The target was an EF-hand domain-containing protein from a flowering plant. Its site lay in the C-terminal half of the chain, where helices and loops presented nonpolar side chains bordered by charged ones.

Target sequence: MDILTDEQIIEFQEAFCLFDKDGDGCITLEELGTVIKSLGQDPSEEELQEMIREVDSDGNGTIEFGEFLNLMARKVKETNIEEELKEAFKVFDKDQNGFISATELLQLRNVMINLGEKLTDEEVDQMIREADLDGDGQVNYEEFVRMMMAV

Starting design, a 94-residue minibinder: SPERRRALEALAALAELAREFGFERIARLAENSARAVAEAEEPEDVVTYRFVFRLPFRYYAKHEVRDPEVRRRLREAANLVMERMRELYRELRQ

In silico complex, binder last:
């Protein structure tokens, strides 16, 4: 488990143990939300239901510490990725106005050509149009994130 | 560095897979990106190279790869490339 520090693991274990009343290494699905909130997080109901579906693969209504730890590791990774994407977006949003302009997208076209890509102007235009979800000729942070993420 | 090596290995694997299925533009994209990654010294270079890899890849996979199973396998390989390049970005930021 390379994503979590030793300190984070201890913190998660302490929170988990507060709700593992009989010491069997398990908590209920009903307790999951409370454990997460005791760690200072406030997931939406939709987020919590997704977490429940993710950990309850056998449908037995309980969560082992290892399953909880794996869930928390994935959430920490997601947060770290979001922070990194915000910093990466600043590389393209040079005006710091929250948008990657059409001019900046054209500069990226030149980078692709210099790297050896054989792209027509129409192909580049279509690539940009498919990235521009609201059709305003710019790429905002949400659209950038969708492009850089694996979905 | 180990991060750079892993990124280059992922790019090489994508190129090999793409040629196995006959998708020359995807293979060339991976090879072009590998040359860029091999020489990247600044974190900003890696950010740029991730973007200029991802944009054409999504286009080629969507418009040129008709078999959904082949497209899925190529996307999985490309997602690994993106993850390994993110690791290189993090290493260079330190």
């Amino acid at each position: 488990m390379d994503i979590l520090t030793d300190e984070q693991i201890i913190e998660f274990q302490e929170a988990f143990c507060l709700f593992d009343k009989d010491g069997d290494g398990c908590i209920t699905l009903e307790e999951l939300g409370t454990v997460i909130k005791s760690l200072g997080q406030d997931p939406s109901e939709e987020e919590l239901q997704e977490m429940i579906r993710e950990v309850d693969s056998d449908g037995n209504g309980t969560i082992e510490f290892g399953e909880f730890l794996n869930l928390m590791a994935r959430k920490v990774k997601e947060t770290n990725i979001e922070e990194e994407l915000k910093e990466a977006f600043k590389v393209f949003d040079k005006d710091q106005n929250g948008f990657i302009s059409a001019t900046e997208l054209l500069q990226l076209r030149n980078v692709m050509i210099n790297l050896g890509e054989k792209l027509t102007d129409e192909e580049v235009d279509q690539m940009i149009r498919e990235a521009d979800l609201d059709g305003d000729g710019q790429v905002n942070y949400e659209e950038f994130v969708r492009m850089m993420m694996a979905v | 560095s180990p991060e750079r090596r892993r990124a280059l290995e992922a790019l090489a694997a994508l190129a090999e897979l793409a040629r196995e299925f006959g998708f020359e533009r995807i293979a060339r994209l991976a090879e072009n990106s590998a040359r860029a990654v091999a020489e990247a010294e600044e974190p900003e270079d890696v950010v740029t190279y991730r973007f200029v890899f991802r944009l054409p890849f999504r286009y080629y996979a969507k418009h040129e790869v008709r078999d959904p199973e082949v497209r899925r396998r190529l996307r999985e390989a490309a997602n690994l490339v993106m993850e390994r390049m993110r690791e290189l970005y993090r290493e260079l930021r330190q």

Every structure and binding outcome here came from computation rather than experiment.

The starting design faced the site mainly with its third helix, flanked by the second and fourth. It served as the current lead, against which each round of swaps was compared, until a variant outranked it.

In round 1, Y89F produced a predicted loss in binding. The binder's Tyr89, in helix 4, had rested against the target's Glu84. Phenylalanine kept the ring and removed only the hydroxyl, yet the variant could not be placed reliably on the target. The old contact did not explain this sensitivity.

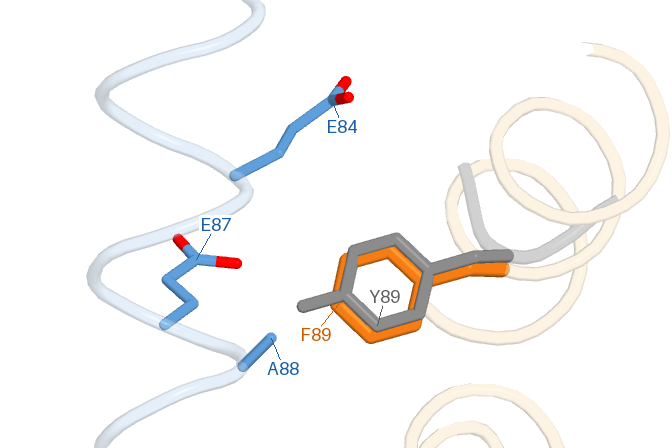
Y89F near the target's Glu84, Glu87 and Ala88, with the old side chain gray, the new one orange and target residues blue. Each close-up shows one of several predicted models, with close polar atoms joined by dashes; the text goes by what most predictions agree on, which may be fewer bonds.

Round 2 tried R28V, likely on par with the current lead. Arg28, in binder helix 2, had hydrogen-bonded to the backbone of the target's Gly116, whereas valine only grazed Glu117. Valine has no side-chain donor, so that bond was apparently dispensable.

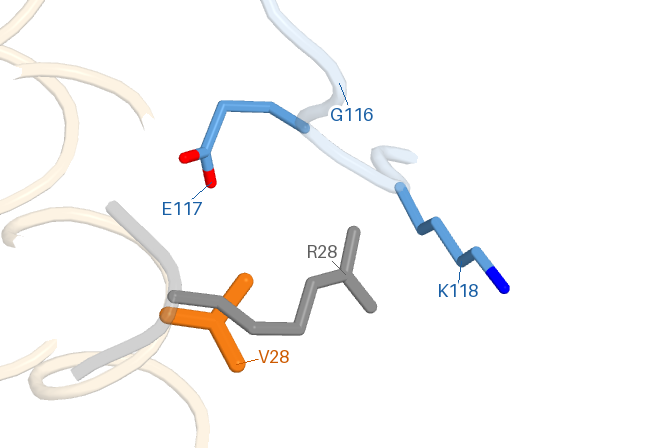
R28V beside the target's Gly116, Glu117 and Lys118.

For L55K, in round 3, predicted binding was far lower. Leu55, in binder helix 3, had nestled against the target's Met127 and Met147, and with lysine no dependable pose emerged. Burying a charge among methionines is costly, which probably accounted for the drop.

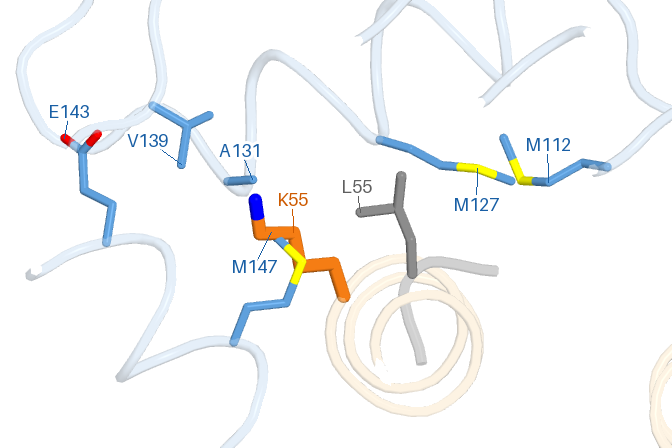
L55K laid onto the earlier design's pose, with target residues including Met112, Met127 and Met147.

Introduced in round 4, R58D produced no net change in predicted binding. Arg58, in binder helix 3, had only brushed the target's Met147, and aspartate made no lasting contact. The binder's Tyr59 traded the target's Glu123 for Glu130, and its Asn32 lost touch with Gly116. Tolerance of a charge reversal suggested that the arginine contributed little.

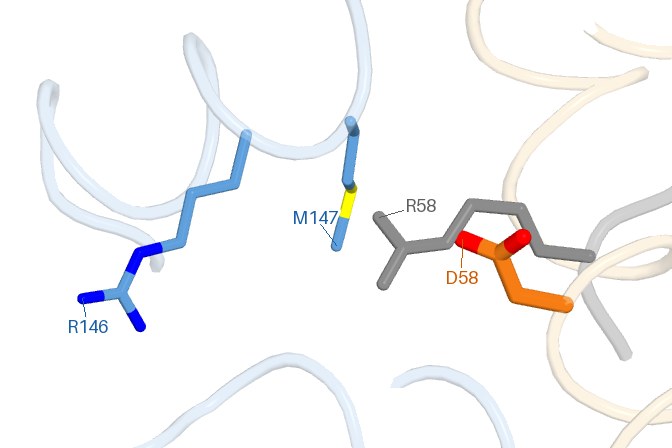
R58D near the target's Arg146 and Met147.

Round 5 brought L29Y/R58Y, likely a much poorer binder than the current lead. Leu29, in binder helix 2, had lain against the target's Glu117, while Arg58 sat at the fringe by Met147. The double variant had no trustworthy pose. Either bulky ring might have crowded the interface, but neither was tested alone.

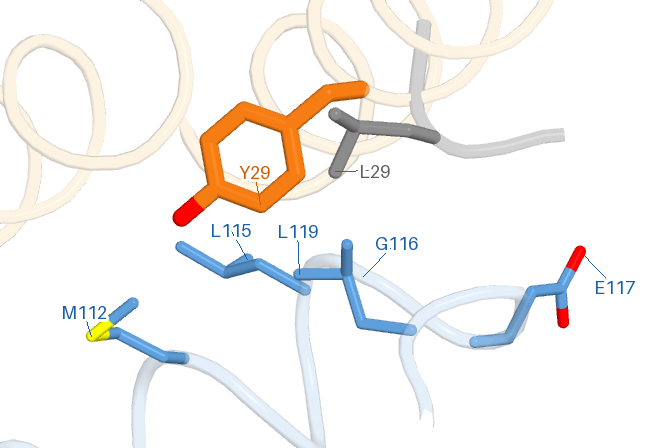
L29Y among the target's Met112, Leu115, Gly116, Glu117 and Leu119.

For S33T/R58P, in round 6, predicted binding was higher, and this variant became the current lead. Neither serine nor threonine at position 33, in binder helix 2, held a steady target contact, and Pro58 only skimmed the target's Val151 where arginine had skimmed Met147.

The larger changes lay elsewhere. The binder's Arg54 and Phe57 settled against the target's Val151, and its Arg50 gained a hydrogen bond to the backbone of Met148, although its Tyr89 left Glu84. Proline restricts the backbone and may have adjusted helix 3 against the target's C-terminus, but the credit belonged to the pair.

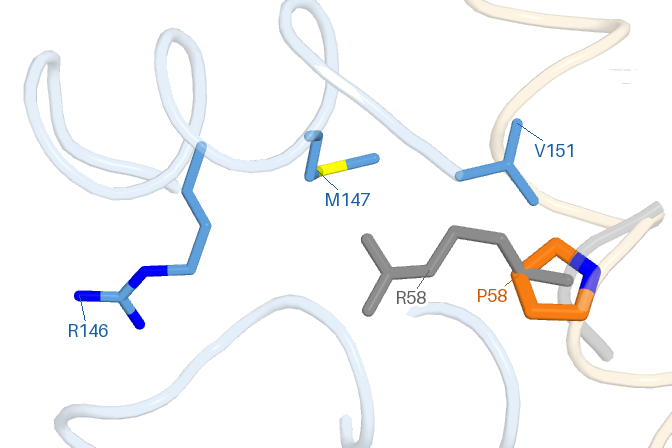
R58P near the target's Arg146, Met147 and Val151.

In round 7, L29Q/F51P produced a large predicted loss in binding, leaving no reliable pose. The binder's Leu29 had touched the target's Glu117, while Phe51, in helix 3, had filled a pocket lined by the target's Phe92, Leu108, Phe144, Met147 and Met148. Proline would both vacate that pocket and strain the helix. It was the likelier cause, though the pairing left this unproven.

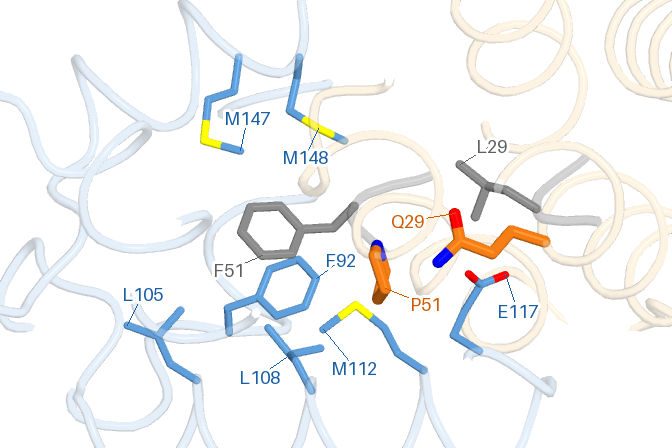
L29Q/F51P laid onto the earlier design's pose, with target residues including Phe92, Leu108, Glu117, Met147 and Met148.

Round 8 tested A78E, likely a far weaker binder than the current lead. Ala78, in binder helix 4, had made only glancing contact with the target's Val151, and the glutamate variant could not be positioned with confidence. So slight a contact explained little. A longer, charged side chain may have fitted badly beside the valine or disturbed the binder's own packing.

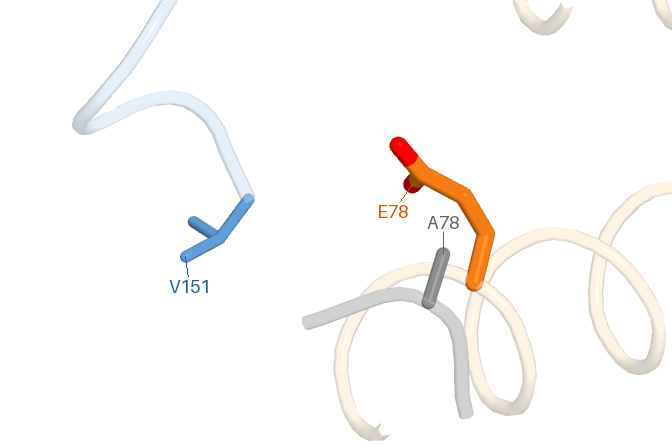
A78E beside the target's Val151.

For R50W, in round 9, predicted binding was higher, and the swap was carried forward. Arg50, in binder helix 3, had leaned on the target's Met148 and hydrogen-bonded to its backbone. Tryptophan gave up the bond but covered both Met148 and Leu85. The binder's Tyr49 also reached the target's Val111, its Phe51 reached Ile100, and its Met82 replaced its Asn79 against Val151. A broad aromatic ring seemed to suit this greasy patch better than a charged group did.

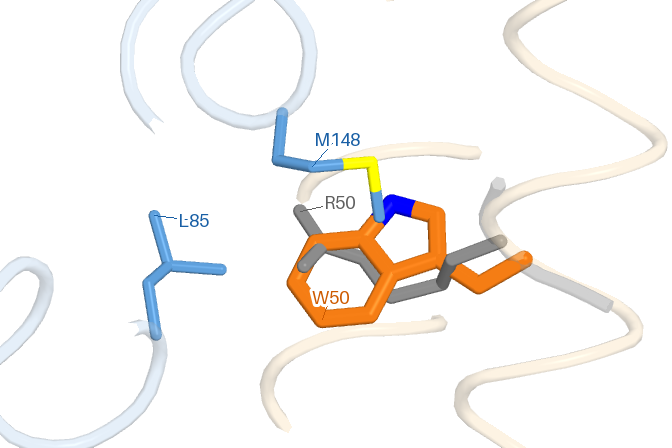
R50W with the target's Leu85 and Met148.

Introduced in round 10, P56I produced a predicted gain in binding and joined the current lead. Pro56, in binder helix 3, had contacted the target's Met112 and Met127. Isoleucine kept both and added Leu115, plausibly filling the space better while restoring a backbone NH to the helix.

Helix 2 rearranged its contacts too. The binder's Arg25 moved its hydrogen bond from the backbone of the target's Lys118 to that of Glu117, its Arg28 met Glu117, and its Leu29 met Leu115. The binder's Asn32 lost a bond to Glu117, and its Arg54 lost contact with Met148.

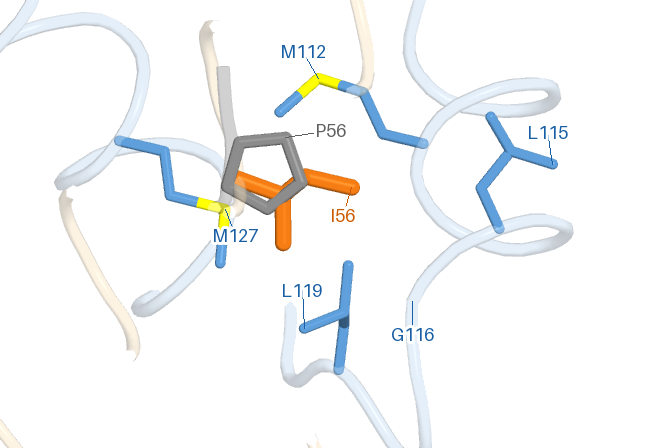
P56I with target residues including Met112, Leu115 and Met127.

Round 11 made V47Y, likely a much poorer binder than the current lead. Val47, in binder helix 3, had fitted against the target's Ala88, Val91 and Phe92. Tyrosine lost Val91, reached Phe144 and hydrogen-bonded to the backbone of the target's Phe89. Meanwhile the binder's Arg54 regained Met148, but its Tyr89 lost a bond to the target's Ala88 backbone and its Arg93 left Glu87. The ring was probably too large, making new contacts at the expense of helix 4.

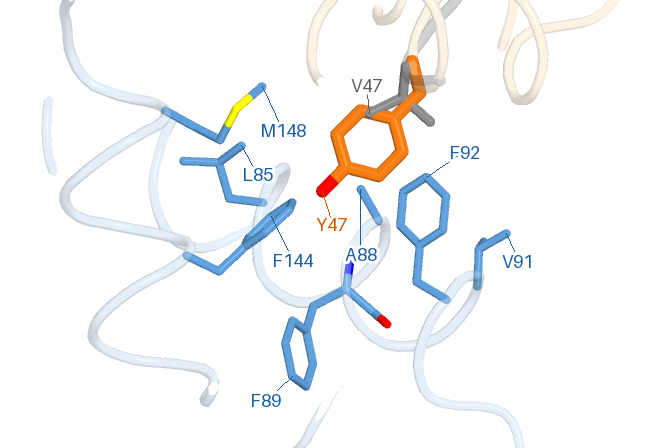
V47Y with target residues including Ala88, Phe89, Val91, Phe92 and Phe144.

For L29S/K62R, in round 12, predicted binding was steady, so neither swap was kept. At binder position 29, leucine's contact with the target's Leu115 gave way to a serine hydrogen bond with Glu117. At position 62, in helix 3, arginine formed a salt bridge with the target's Glu130, which lysine had hardly reached. The binder's Arg25, Arg28 and Asn32 reshuffled their contacts along the target's Leu115 to Lys118, suggesting that this edge allowed several comparable arrangements.

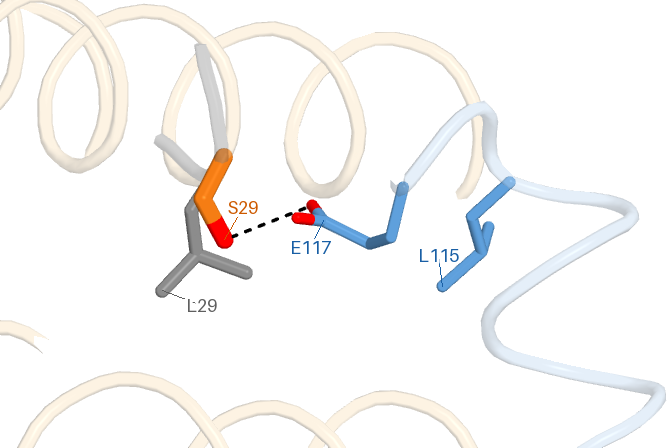
L29S beside the target's Leu115 and Glu117.

Round 13 returned to Y89F, which this time produced no net change in predicted binding. The binder's Tyr89 now lay against the target's Ala88 and hydrogen-bonded to its backbone. Phenylalanine lost the bond but touched both Glu87 and Ala88, and the binder's Arg54 regained Met148. The contrast with round 1 showed that a swap's effect could depend on its background. Perhaps the revised interface was anchored well enough to absorb it.

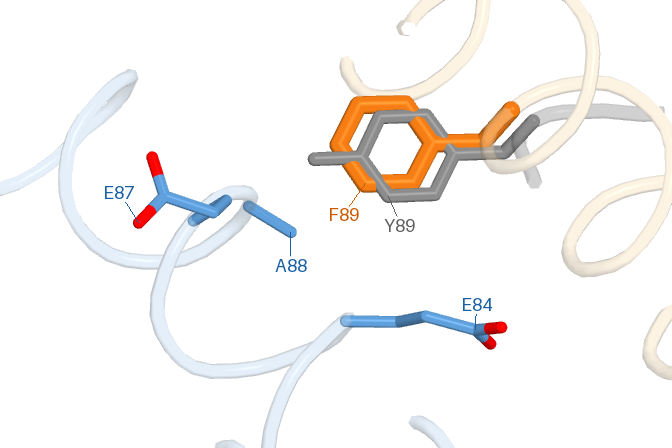
Y89F with the target's Glu84, Glu87 and Ala88.

Round 14 took K62R alone, likely on par with the current lead. The binder's arginine again turned a marginal contact with the target's Glu130 into a salt bridge. Ion pairs at an interface's rim compete with water, which may be why this one brought no evident benefit.

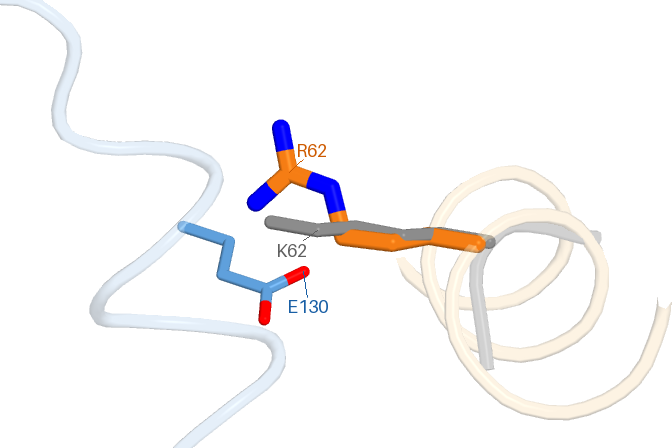
K62R beside the target's Glu130.

For L29G/N32F, in round 15, predicted binding was lower. In binder helix 2, both Leu29 and Asn32 had rested on the target's Leu115, and Asn32 had also hydrogen-bonded to its backbone. Glycine made no stable contact, and phenylalanine kept only the packing. The binder's Arg54 regained Met148, but its Arg25 lost the bond to Glu117, its Thr48 left Val111 and its Phe51 left Leu105. The missing bonds or glycine's tendency to loosen helices could have been responsible, and the two swaps could not be separated.

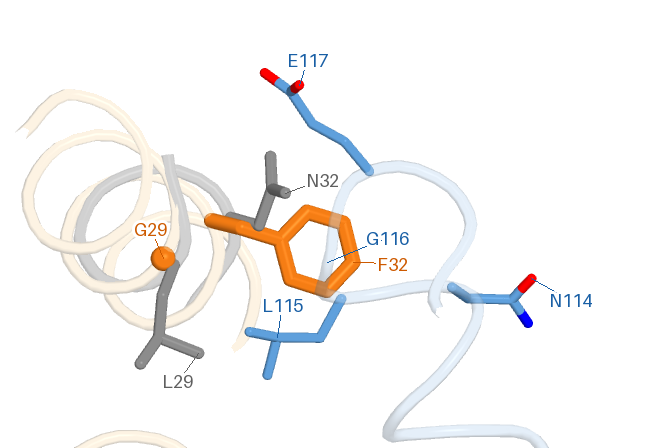
L29G/N32F along the target's Asn114, Leu115, Gly116 and Glu117.

The best design overall was the lead from round 10, carrying S33T/R50W/P56I/R58P. It was predicted to bind far better than the start, and its modelled interface was confident.

Final design: SPERRRALEALAALAELAREFGFERIARLAENTARAVAEAEEPEDVVTYWFVFRLIFPYYAKHEVRDPEVRRRLREAANLVMERMRELYRELRQ

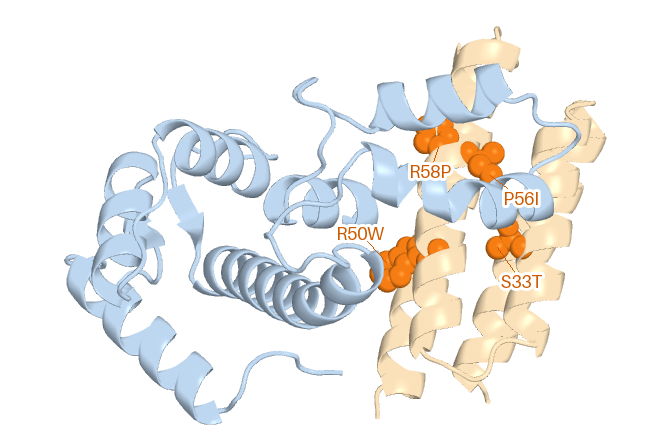
The whole final complex, with the target pale blue, the binder pale orange and side chains that differ from the start as orange spheres.

Taken together, the predictions favored a nonpolar face on binder helix 3. It held a compact Val47 against the target's Ala88, Val91 and Phe92, a broad Trp50 over Leu85 and Met148, and an aromatic Phe51 in the central pocket. The binder's aliphatic Val52, Leu55 and Ile56 gathered around the target's Met112, with Ile56 extending to Leu115 and Met127. The binder's Arg54 and Phe57 met the target's Val151, contacts that arrived with S33T/R58P.

At the rim, the predictions were more permissive. They tolerated valine at binder position 28, lysine or arginine at 62, and, in the improved background only, phenylalanine at 89. They disfavored lysine at 55, glutamate at 78 and tyrosine at 47, along with the pairs L29Y/R58Y, L29Q/F51P and L29G/N32F. Overall, they rewarded well-fitted hydrophobic side chains in the core more than added polar bonds at its edge.